# Fitting a minibinder around a loop tyrosine of a DUF262 protein

A tyrosine projects from a loop of the target, a DUF262 domain-containing protein from Bacteroidales, beside strands bearing hydrophobic side chains. A 77-residue helical minibinder is modelled against this surface. Every structure and binding outcome here comes from computation, not experiment.

Target: MYKTLPLVGRSIYQLYLESCEPKTYMIPVYQRNYAWEEDEITALIKDVDDSLAKNPEGTYYIGTLVTYRRGDNVYEVIDGQQRLTTIYIILKALGVKAISNKLTYGARRASASTIQKLDNYPDLGEEVDNGIRNGYKYAEKALNDFIDSGKRDEFRSYFLNNVHIISVH

Starting binder: SEKRFKEKYSQAKEIAKQVSGQAPTVLELNRVVLKKWFALDDPEERKALVDSYLDILRDMAKQNNIDVEKFEAVFNQ

In silico complex, binder last:
């Protein structure tokens, strides 16, 4: 009999890119809107970069994630939505394209649409979630301001492979 | 028992604050663990929760160059 661990670290690659688990994270209507501002997004990017500099082979724990499986590969986000959306935004600002079907907002049409259209920034269509739009702007600015252009690929690889979220369940 | 868990959790919480300093991840983790511990009834599930919590904190301490030997001694009694 093998043991299921209640708390498991998962890399951002496992969270958003691992093709053998076609998961969609659905942020339900009872969660508040995306609300991170420039200071929070900038601090997160700088904290990750500091960790890369200090321990390039190590693990950085970016937050917690509590989900509930609602159906075939649909996971309702109970806790951790702000950080989960921020991670998605940073990935888009780093040029990762194959994640658009991994995150959605249930019943918040503007949020769901903006998430789907971030590759086309600043052209996000008619229904725009200003919080997510601004979040992308802040992430792009922070990456440009604090991650040297020659280091961008190293940062992206570290972000995908060494940054972990703590899954509960 | 519950009293022993609360004592160990309180000690782990104080050490976890020192490991992370100002990192919001530790505060989030502590809140989630406490909430889940009180939702569980099965002692084996509670033990598994505490064990996995300690594993995560130990790894965080290692990543931040905190003395893991002192940290583990608190929980290996």
């Amino acid at each position: 009999m093998y043991k299921t661990l209640p708390l498991v670290g998962r890399s951002i690659y496992q969270l958003y890119l691992e093709s053998c688990e076609p998961k969609t994270y659905m942020i339900p209507v009872y969660q508040r809107n995306y609300a991170w501002e420039e200071d929070e997004i900038t601090a997160l990017i700088k904290d990750v970069d500091d960790s890369l500099a200090k321990n390039p082979e190590g693990t950085y724990y970016i937050g917690t994630l509590v989900t509930y499986r609602r159906g075939d590969n649909v996971y309702e986000v109970i806790d951790g939505q702000q950080r989960l959306t921020t991670i998605y935004i940073i990935l888009k600002a780093l040029g990762v394209k194959a994640i658009s079907n991994k995150l959605t907002y249930g019943a918040r049409r503007a949020s769901a649409s903006t998430i789907q259209k971030l590759d086309n920034y600043p052209d996000l269509g008619e229904e725009v979630d200003n919080g997510i739009r601004n979040g992308y702007k802040y992430a792009e600015k922070a990456l440009n301001d604090f991650i040297d252009s020659g280091k961008r690929d190293e940062f992206r690889s570290y972000f995908l492979n060494n940054v972990h979220i703590i899954s509960v369940h | 028992s519950e009293k022993r868990f609360k004592e160990k959790y309180s000690q782990a919480k104080e050490i976890a604050k020192q490991v992370s300093g100002q990192a919001p991840t530790v505060l989030e983790l502590n809140r989630v663990v406490l909430k889940k511990w009180f939702a569980l009834d099965d002692p084996e599930e509670r033990k598994a929760l505490v064990d996995s919590y300690l594993d995560i904190l130990r790894d965080m301490a290692k990543q931040n160059n905190i003395d893991v030997e002192k940290f583990e001694a608190v929980f290996n009694q």

Binder helix 2 lies along target T64, I166 and V168, while helix 3 runs from target P6 and L7 to the tyrosine, Y61. Each mutant is built on and compared with the working design, the best so far. Residues belong to the binder unless marked as the target's.

## E28→L/S52→W/Y53→W

This mutant is predicted to bind far more weakly, and no reliable complex emerges. Leucine cannot reproduce E28's hydrogen bond to target T64 or its salt bridge to target R83. Two tryptophans in helix 3 may also crowd target L7.

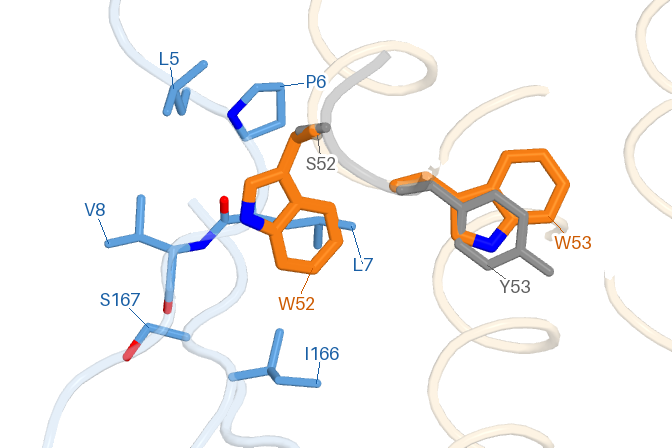
S52→W/Y53→W on the earlier pose near target P6, L7 and I166, with old side chains gray, new ones orange and target residues blue. Each close-up shows one of several predicted models, with close polar atoms joined by dashes; the description keeps to bonds found in a majority of the models.

## E28→K/I56→V/Q63→M

The mutant underperforms in silico. K28 swaps target R83 for target D79 as its salt-bridge partner and loses the hydrogen bond to target T64. The shorter V56 no longer reaches target L7, and methionine gives up Q63's hydrogen bonds to target N55 and T59.

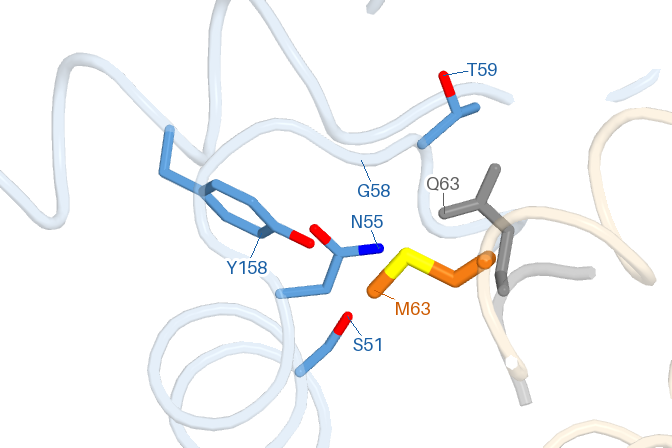
Q63→M beside target N55, G58 and T59.

## E28→Y/L49→R/S52→H

Together these mutations are predicted to be very harmful, leaving the binder's placement uncertain. Tyrosine removes the charge facing target R83, while arginine puts a charge where L49 covered the nonpolar target P6 and L7. Histidine adds bulk nearby.

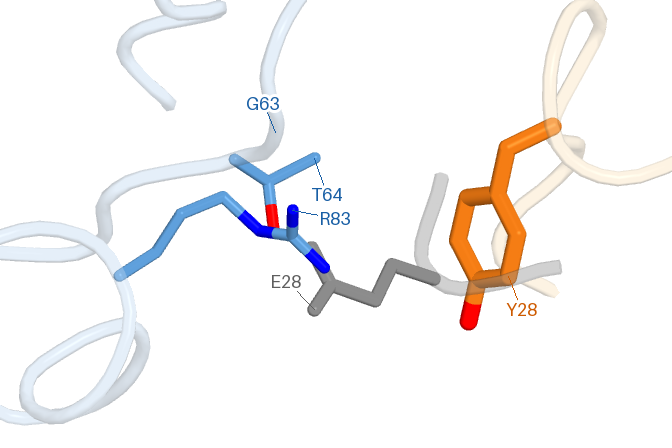
E28→Y on the earlier pose, with target G63, T64 and R83.

## V32→S/M60→K

This pair underperforms badly in silico, without a dependable binding arrangement. V32 in helix 2 touched target V168, and M60 in helix 3 lay against target Y61. Making both polar probably weakens two hydrophobic contacts at once.

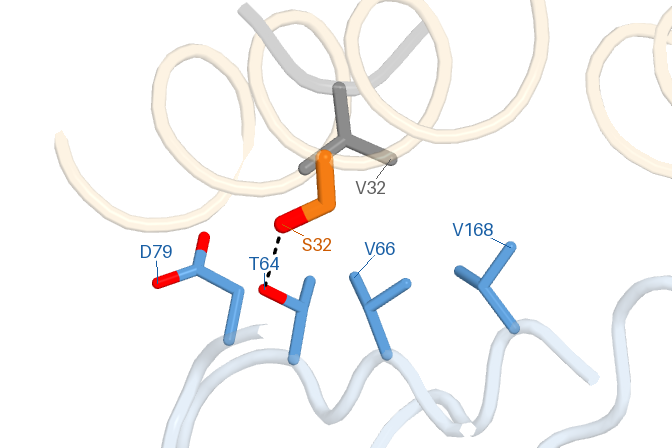
V32→S near target T64, V66 and V168.

## E28→D/I56→V/Q63→K

The mutant is predicted to bind more weakly. Aspartate keeps the hydrogen bond to target T64 but, one carbon shorter, loses the bridge to target R83. V56 loses target Y61, and K63 touches target T59 without glutamine's hydrogen bonds.

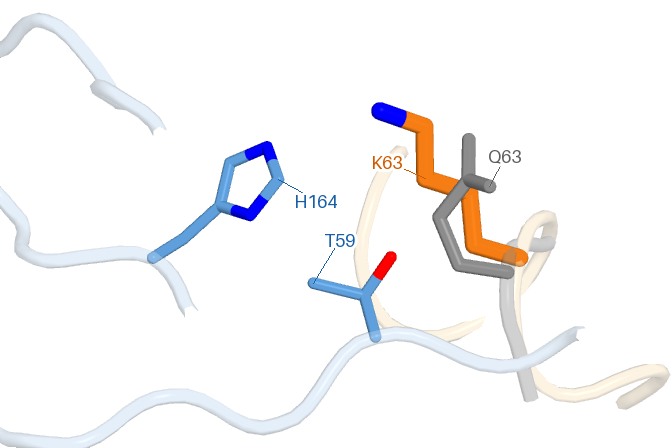
Q63→K near target T59 and H164, with the old binder laid onto the new pose.

## T25→V/K36→R

This pair outperforms in silico and becomes the working design. Valine, shaped much like threonine, stays against target Y61, I62 and G63 while giving up hydrogen bonds to the loop backbone. R36 trades lysine's contact with target V168 for a hydrogen bond to the target H169 backbone. Elsewhere, S52 gains a hydrogen bond to the target L7 backbone, and V32 reaches target T64. Either helix 2 mutation could supply the gain.

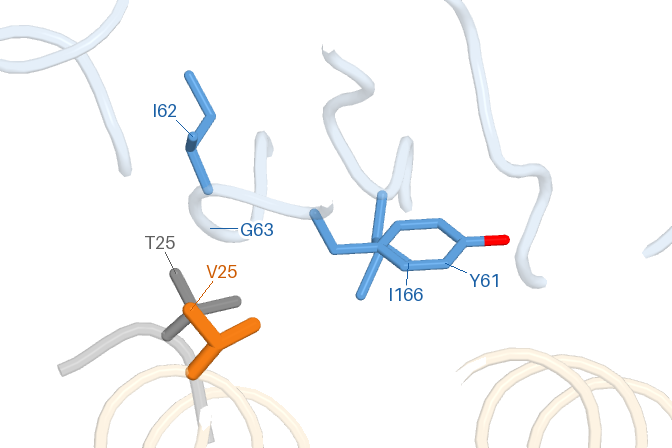
T25→V against target Y61, I62 and G63.

## Q22→Y/E28→T/L49→I

Weaker binding is predicted. Y22, in the loop before helix 2, keeps glutamine's contacts with target Y60 and Y61 and adds a hydrogen bond to the target T59 backbone. However, T28 loses glutamate's hydrogen bonds and salt bridge, and I49 loses target L7. These losses seem to outweigh the addition.

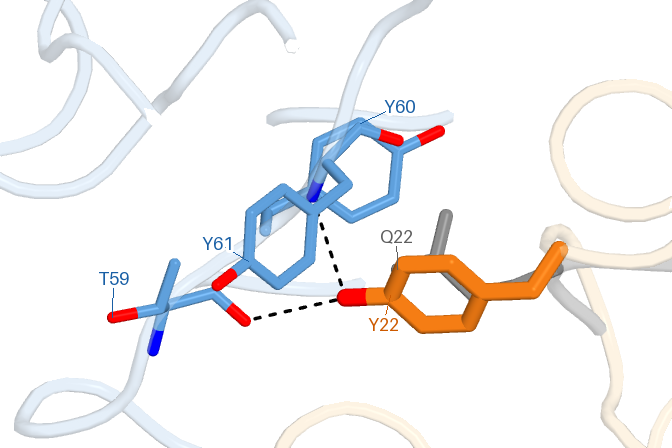
Q22→Y beside target T59, Y60 and Y61.

## V25→Q/R36→K/D59→E

The combination is predicted to be harmful. Q25 hydrogen-bonds to target Y60 but leaves target Y61 and G63. The longer E59 loses aspartate's hydrogen bond to target Y61 and only grazes it. K36 still bonds to target H169, so the poorer fit around the tyrosine is the likelier cause.

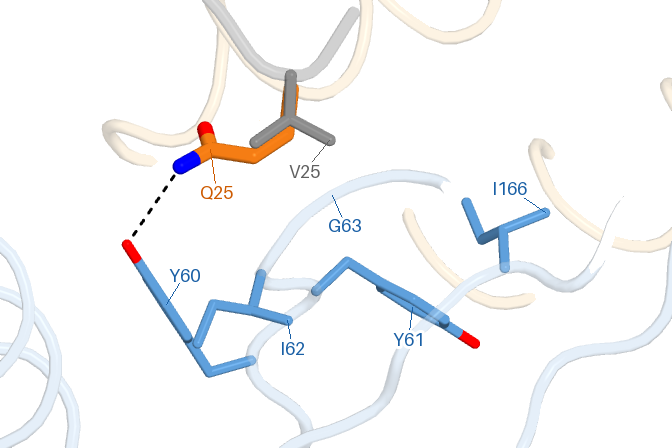
V25→Q with target Y60, Y61, I62 and G63.

## V25→I/E45→D/L49→F

This mutant is predicted to bind much more weakly. Of valine's three partners, I25 retains only target G63, suggesting little room for an extra carbon. F49 keeps leucine's contacts, and D45 gains a salt bridge to target K3, which does not rescue the mutant.

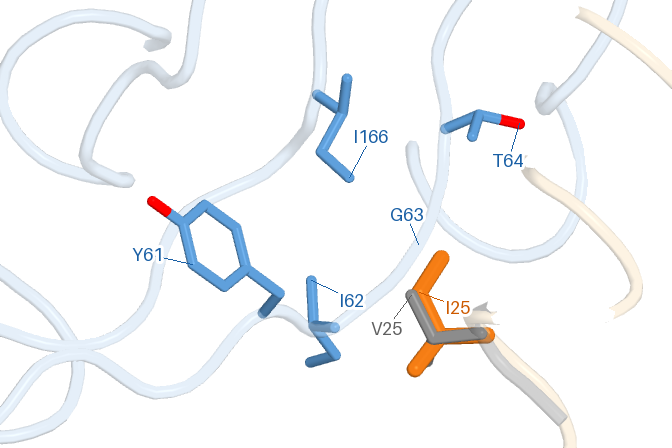
V25→I near target Y61, I62 and G63.

## E28→K/L29→M/S52→T

These mutations are predicted to be harmless but bring no gain, so the working design stays. K28 again pairs with target D79 instead of R83, M29 loses target T64, and T52 loses the hydrogen bond to target L7. New contacts from V33, R36 and L40 to target L7, V168 and P6, respectively, may compensate.

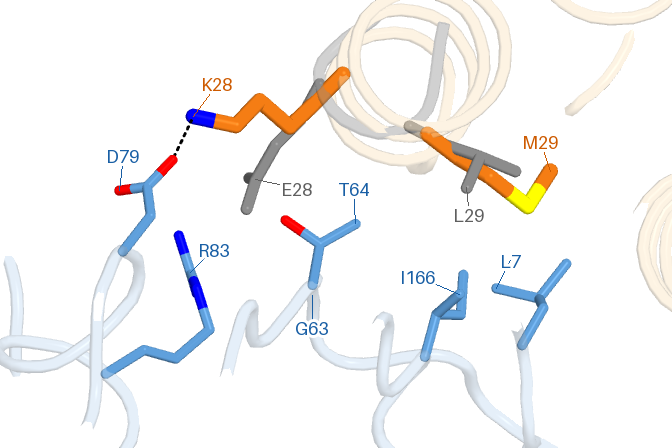
E28→K/L29→M among target T64, D79, R83 and I166.

## R36→K/Q63→N

Predicted binding is about unchanged, and the pair is not kept. Lysine preserves the hydrogen bond to the target H169 backbone. N63 loses glutamine's bond to target T59 but bonds through its own backbone to target N55, apparently an even trade.

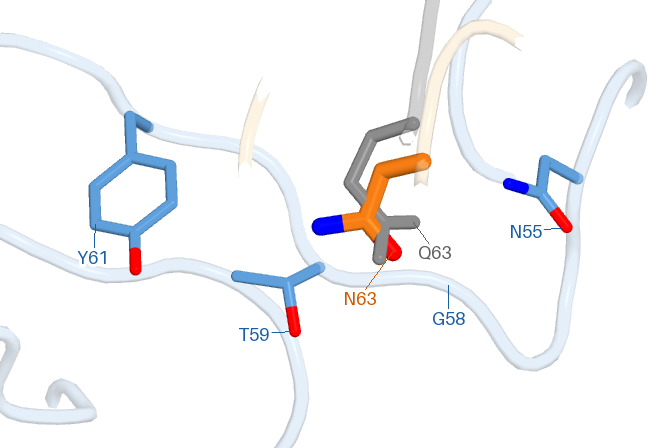
Q63→N beside target N55, G58 and T59.

## R36→S/L49→F/D55→V

The mutant underperforms in silico. Serine appears too short to reach target H169, and that hydrogen bond disappears. F49 still touches target P6 and L7, though its ring may fit less well. Position 55 has no lasting target contact before or after.

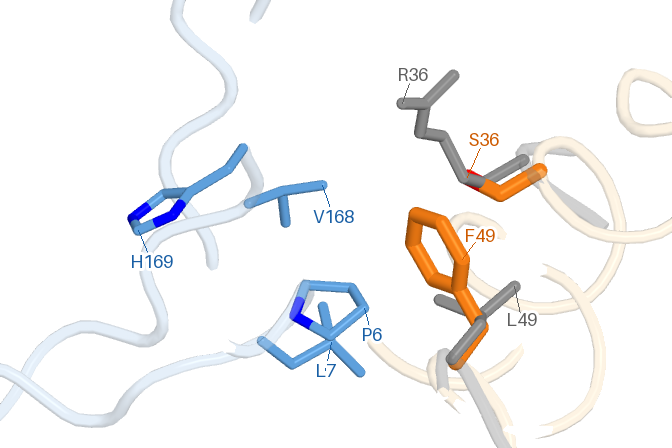
L49→F/R36→S with target P6, L7, V168 and H169.

## R4→E/P24→K

This pair is predicted to be harmful. Neither position, in helix 1 or helix 2, engages the target consistently. Q22 loses its close fit against target Y61, perhaps because replacing the nearby proline loosens the backbone, but contacts explain little here.

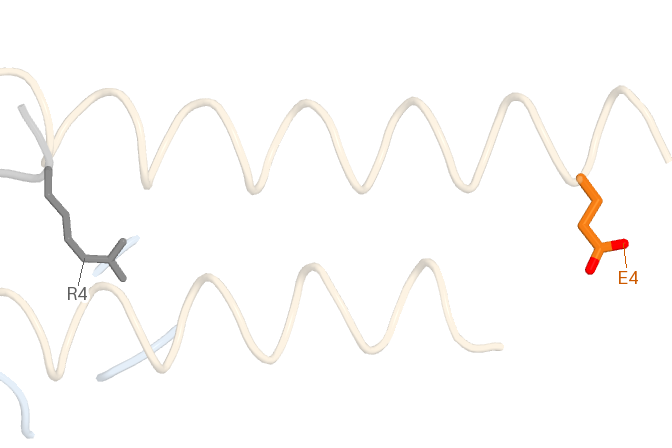
R4→E, with the old binder laid onto the new pose and no target residue close enough to draw.

## S52→R/Q63→K

The model predicts weaker binding. R52 touches target P6 and L7 but lacks serine's hydrogen bond to the target L7 backbone. K63 still hydrogen-bonds to target T59 but loses target G58. Long, charged side chains may suit these helix 3 sites poorly.

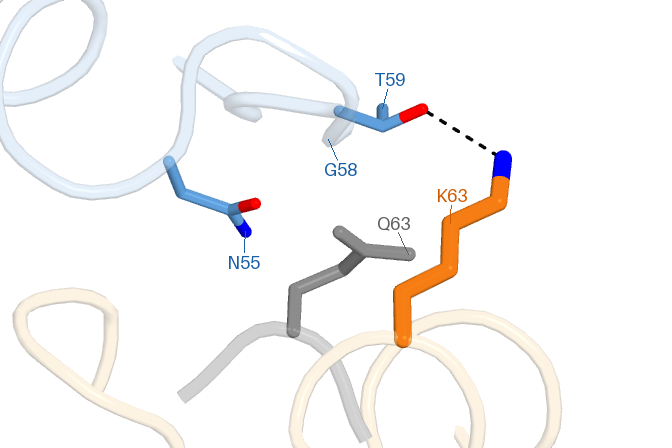
Q63→K near target N55, G58 and T59.

## A12→L/I15→V/A61→S

This mutant is predicted to bind far more tightly and becomes the working design. None of the three positions, two in helix 1 and one in helix 3, holds a target contact before or after. Q63 settles against target N55 while L49 loses target L7, shifts too modest to explain the gain. Better packing within the binder is one possibility.

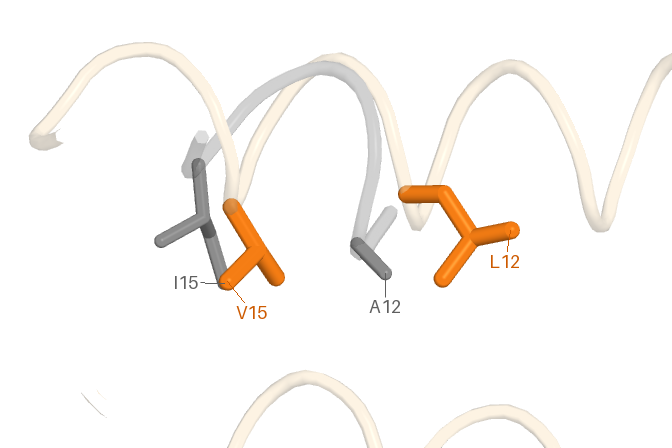
A12→L/I15→V, with the old binder laid onto the new pose and no target residue close enough to draw.

## R4→E/P24→K/R36→K

This combination is predicted to be harmless and is not carried forward. K36 keeps the bond to target H169, E4 and K24 stay off the interface, and Q63 loses its bond to target T59. The earlier penalty for R4→E/P24→K may depend on the surrounding sequence.

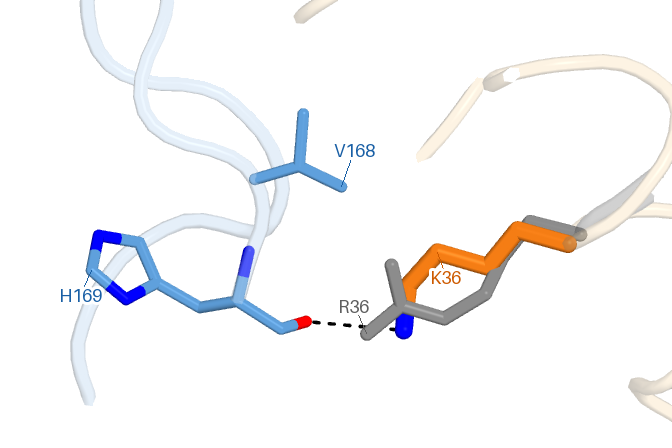
R36→K beside target V168 and H169.

## L29→Y/A48→M

The pair underperforms in silico. Y29 adds target L7 and T64 to leucine's contact with target I166, and M48 stays on target P6. Yet S52 loses its hydrogen bond, Q22 loosens from target Y61, and Q63 leaves target G58. The added bulk may nudge the helices out of position.

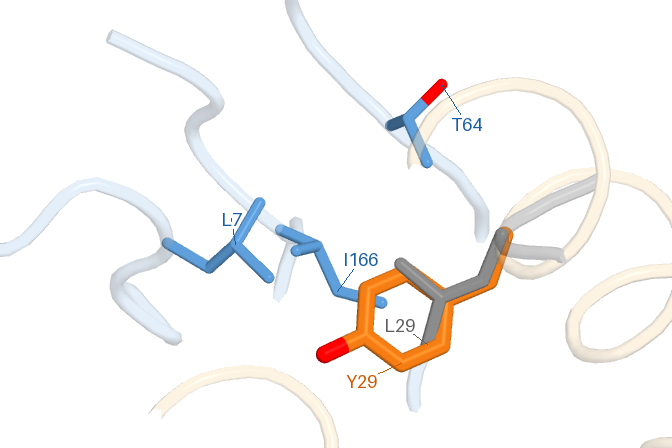
L29→Y among target L7, T64 and I166.

## R36→K/Q63→N/F71→Y

The mutant performs about equally in silico and is not kept. K36 and N63 preserve hydrogen bonds to target H169 and N55, although N63 loses target G58 and T59. Y71 in helix 4 stays off the interface, while Y53 gains contact with target L7.

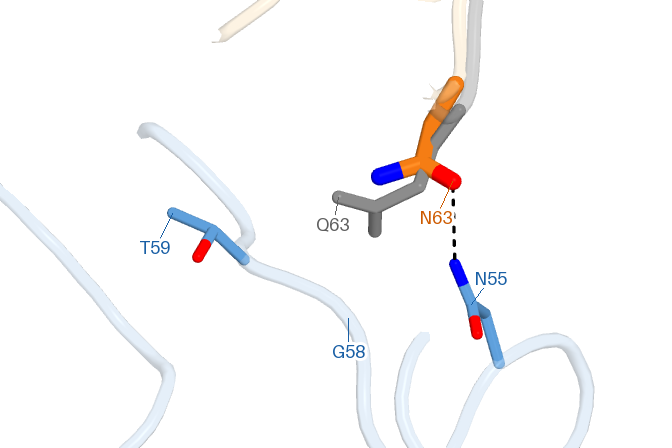
Q63→N with target N55, G58 and T59.

## The final design: A12→L/I15→V/T25→V/K36→R/A61→S

The best design carries these five mutations. It is predicted to bind far more tightly than the starting binder, with a confidently modelled interface.

Final binder: SEKRFKEKYSQLKEVAKQVSGQAPVVLELNRVVLKRWFALDDPEERKALVDSYLDILRDMSKQNNIDVEKFEAVFNQ

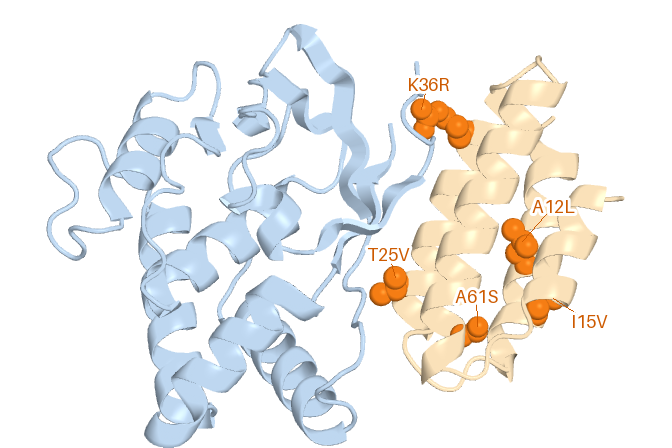
The final complex, with the target pale blue, the binder pale orange and changed side chains as orange spheres.

## What this target wants

The predictions favor surrounding target Y61 with Q22, a compact V25, hydrophobic I56 and M60, and a hydrogen-bonding D59. Along the target's strands, they favor moderately sized nonpolar residues at 29 and 32, with A48 and L49 over target P6 and a small S52 bonding to the target L7 backbone.

Polar residues complete the interface. E28 reaches target T64 and R83, with lysine tolerated in only one combination. Arginine or lysine at 36 reaches target H169, and glutamine or asparagine at 63 engages target N55.

The predictions argue against larger residues at 25, bulky ones at 49 or 52, short ones at 28 or 36, and making 32 and 60 polar. Because the mutations come in groups, these preferences are inferences. Positions outside the interface also deserve attention, since the largest predicted gain arises there.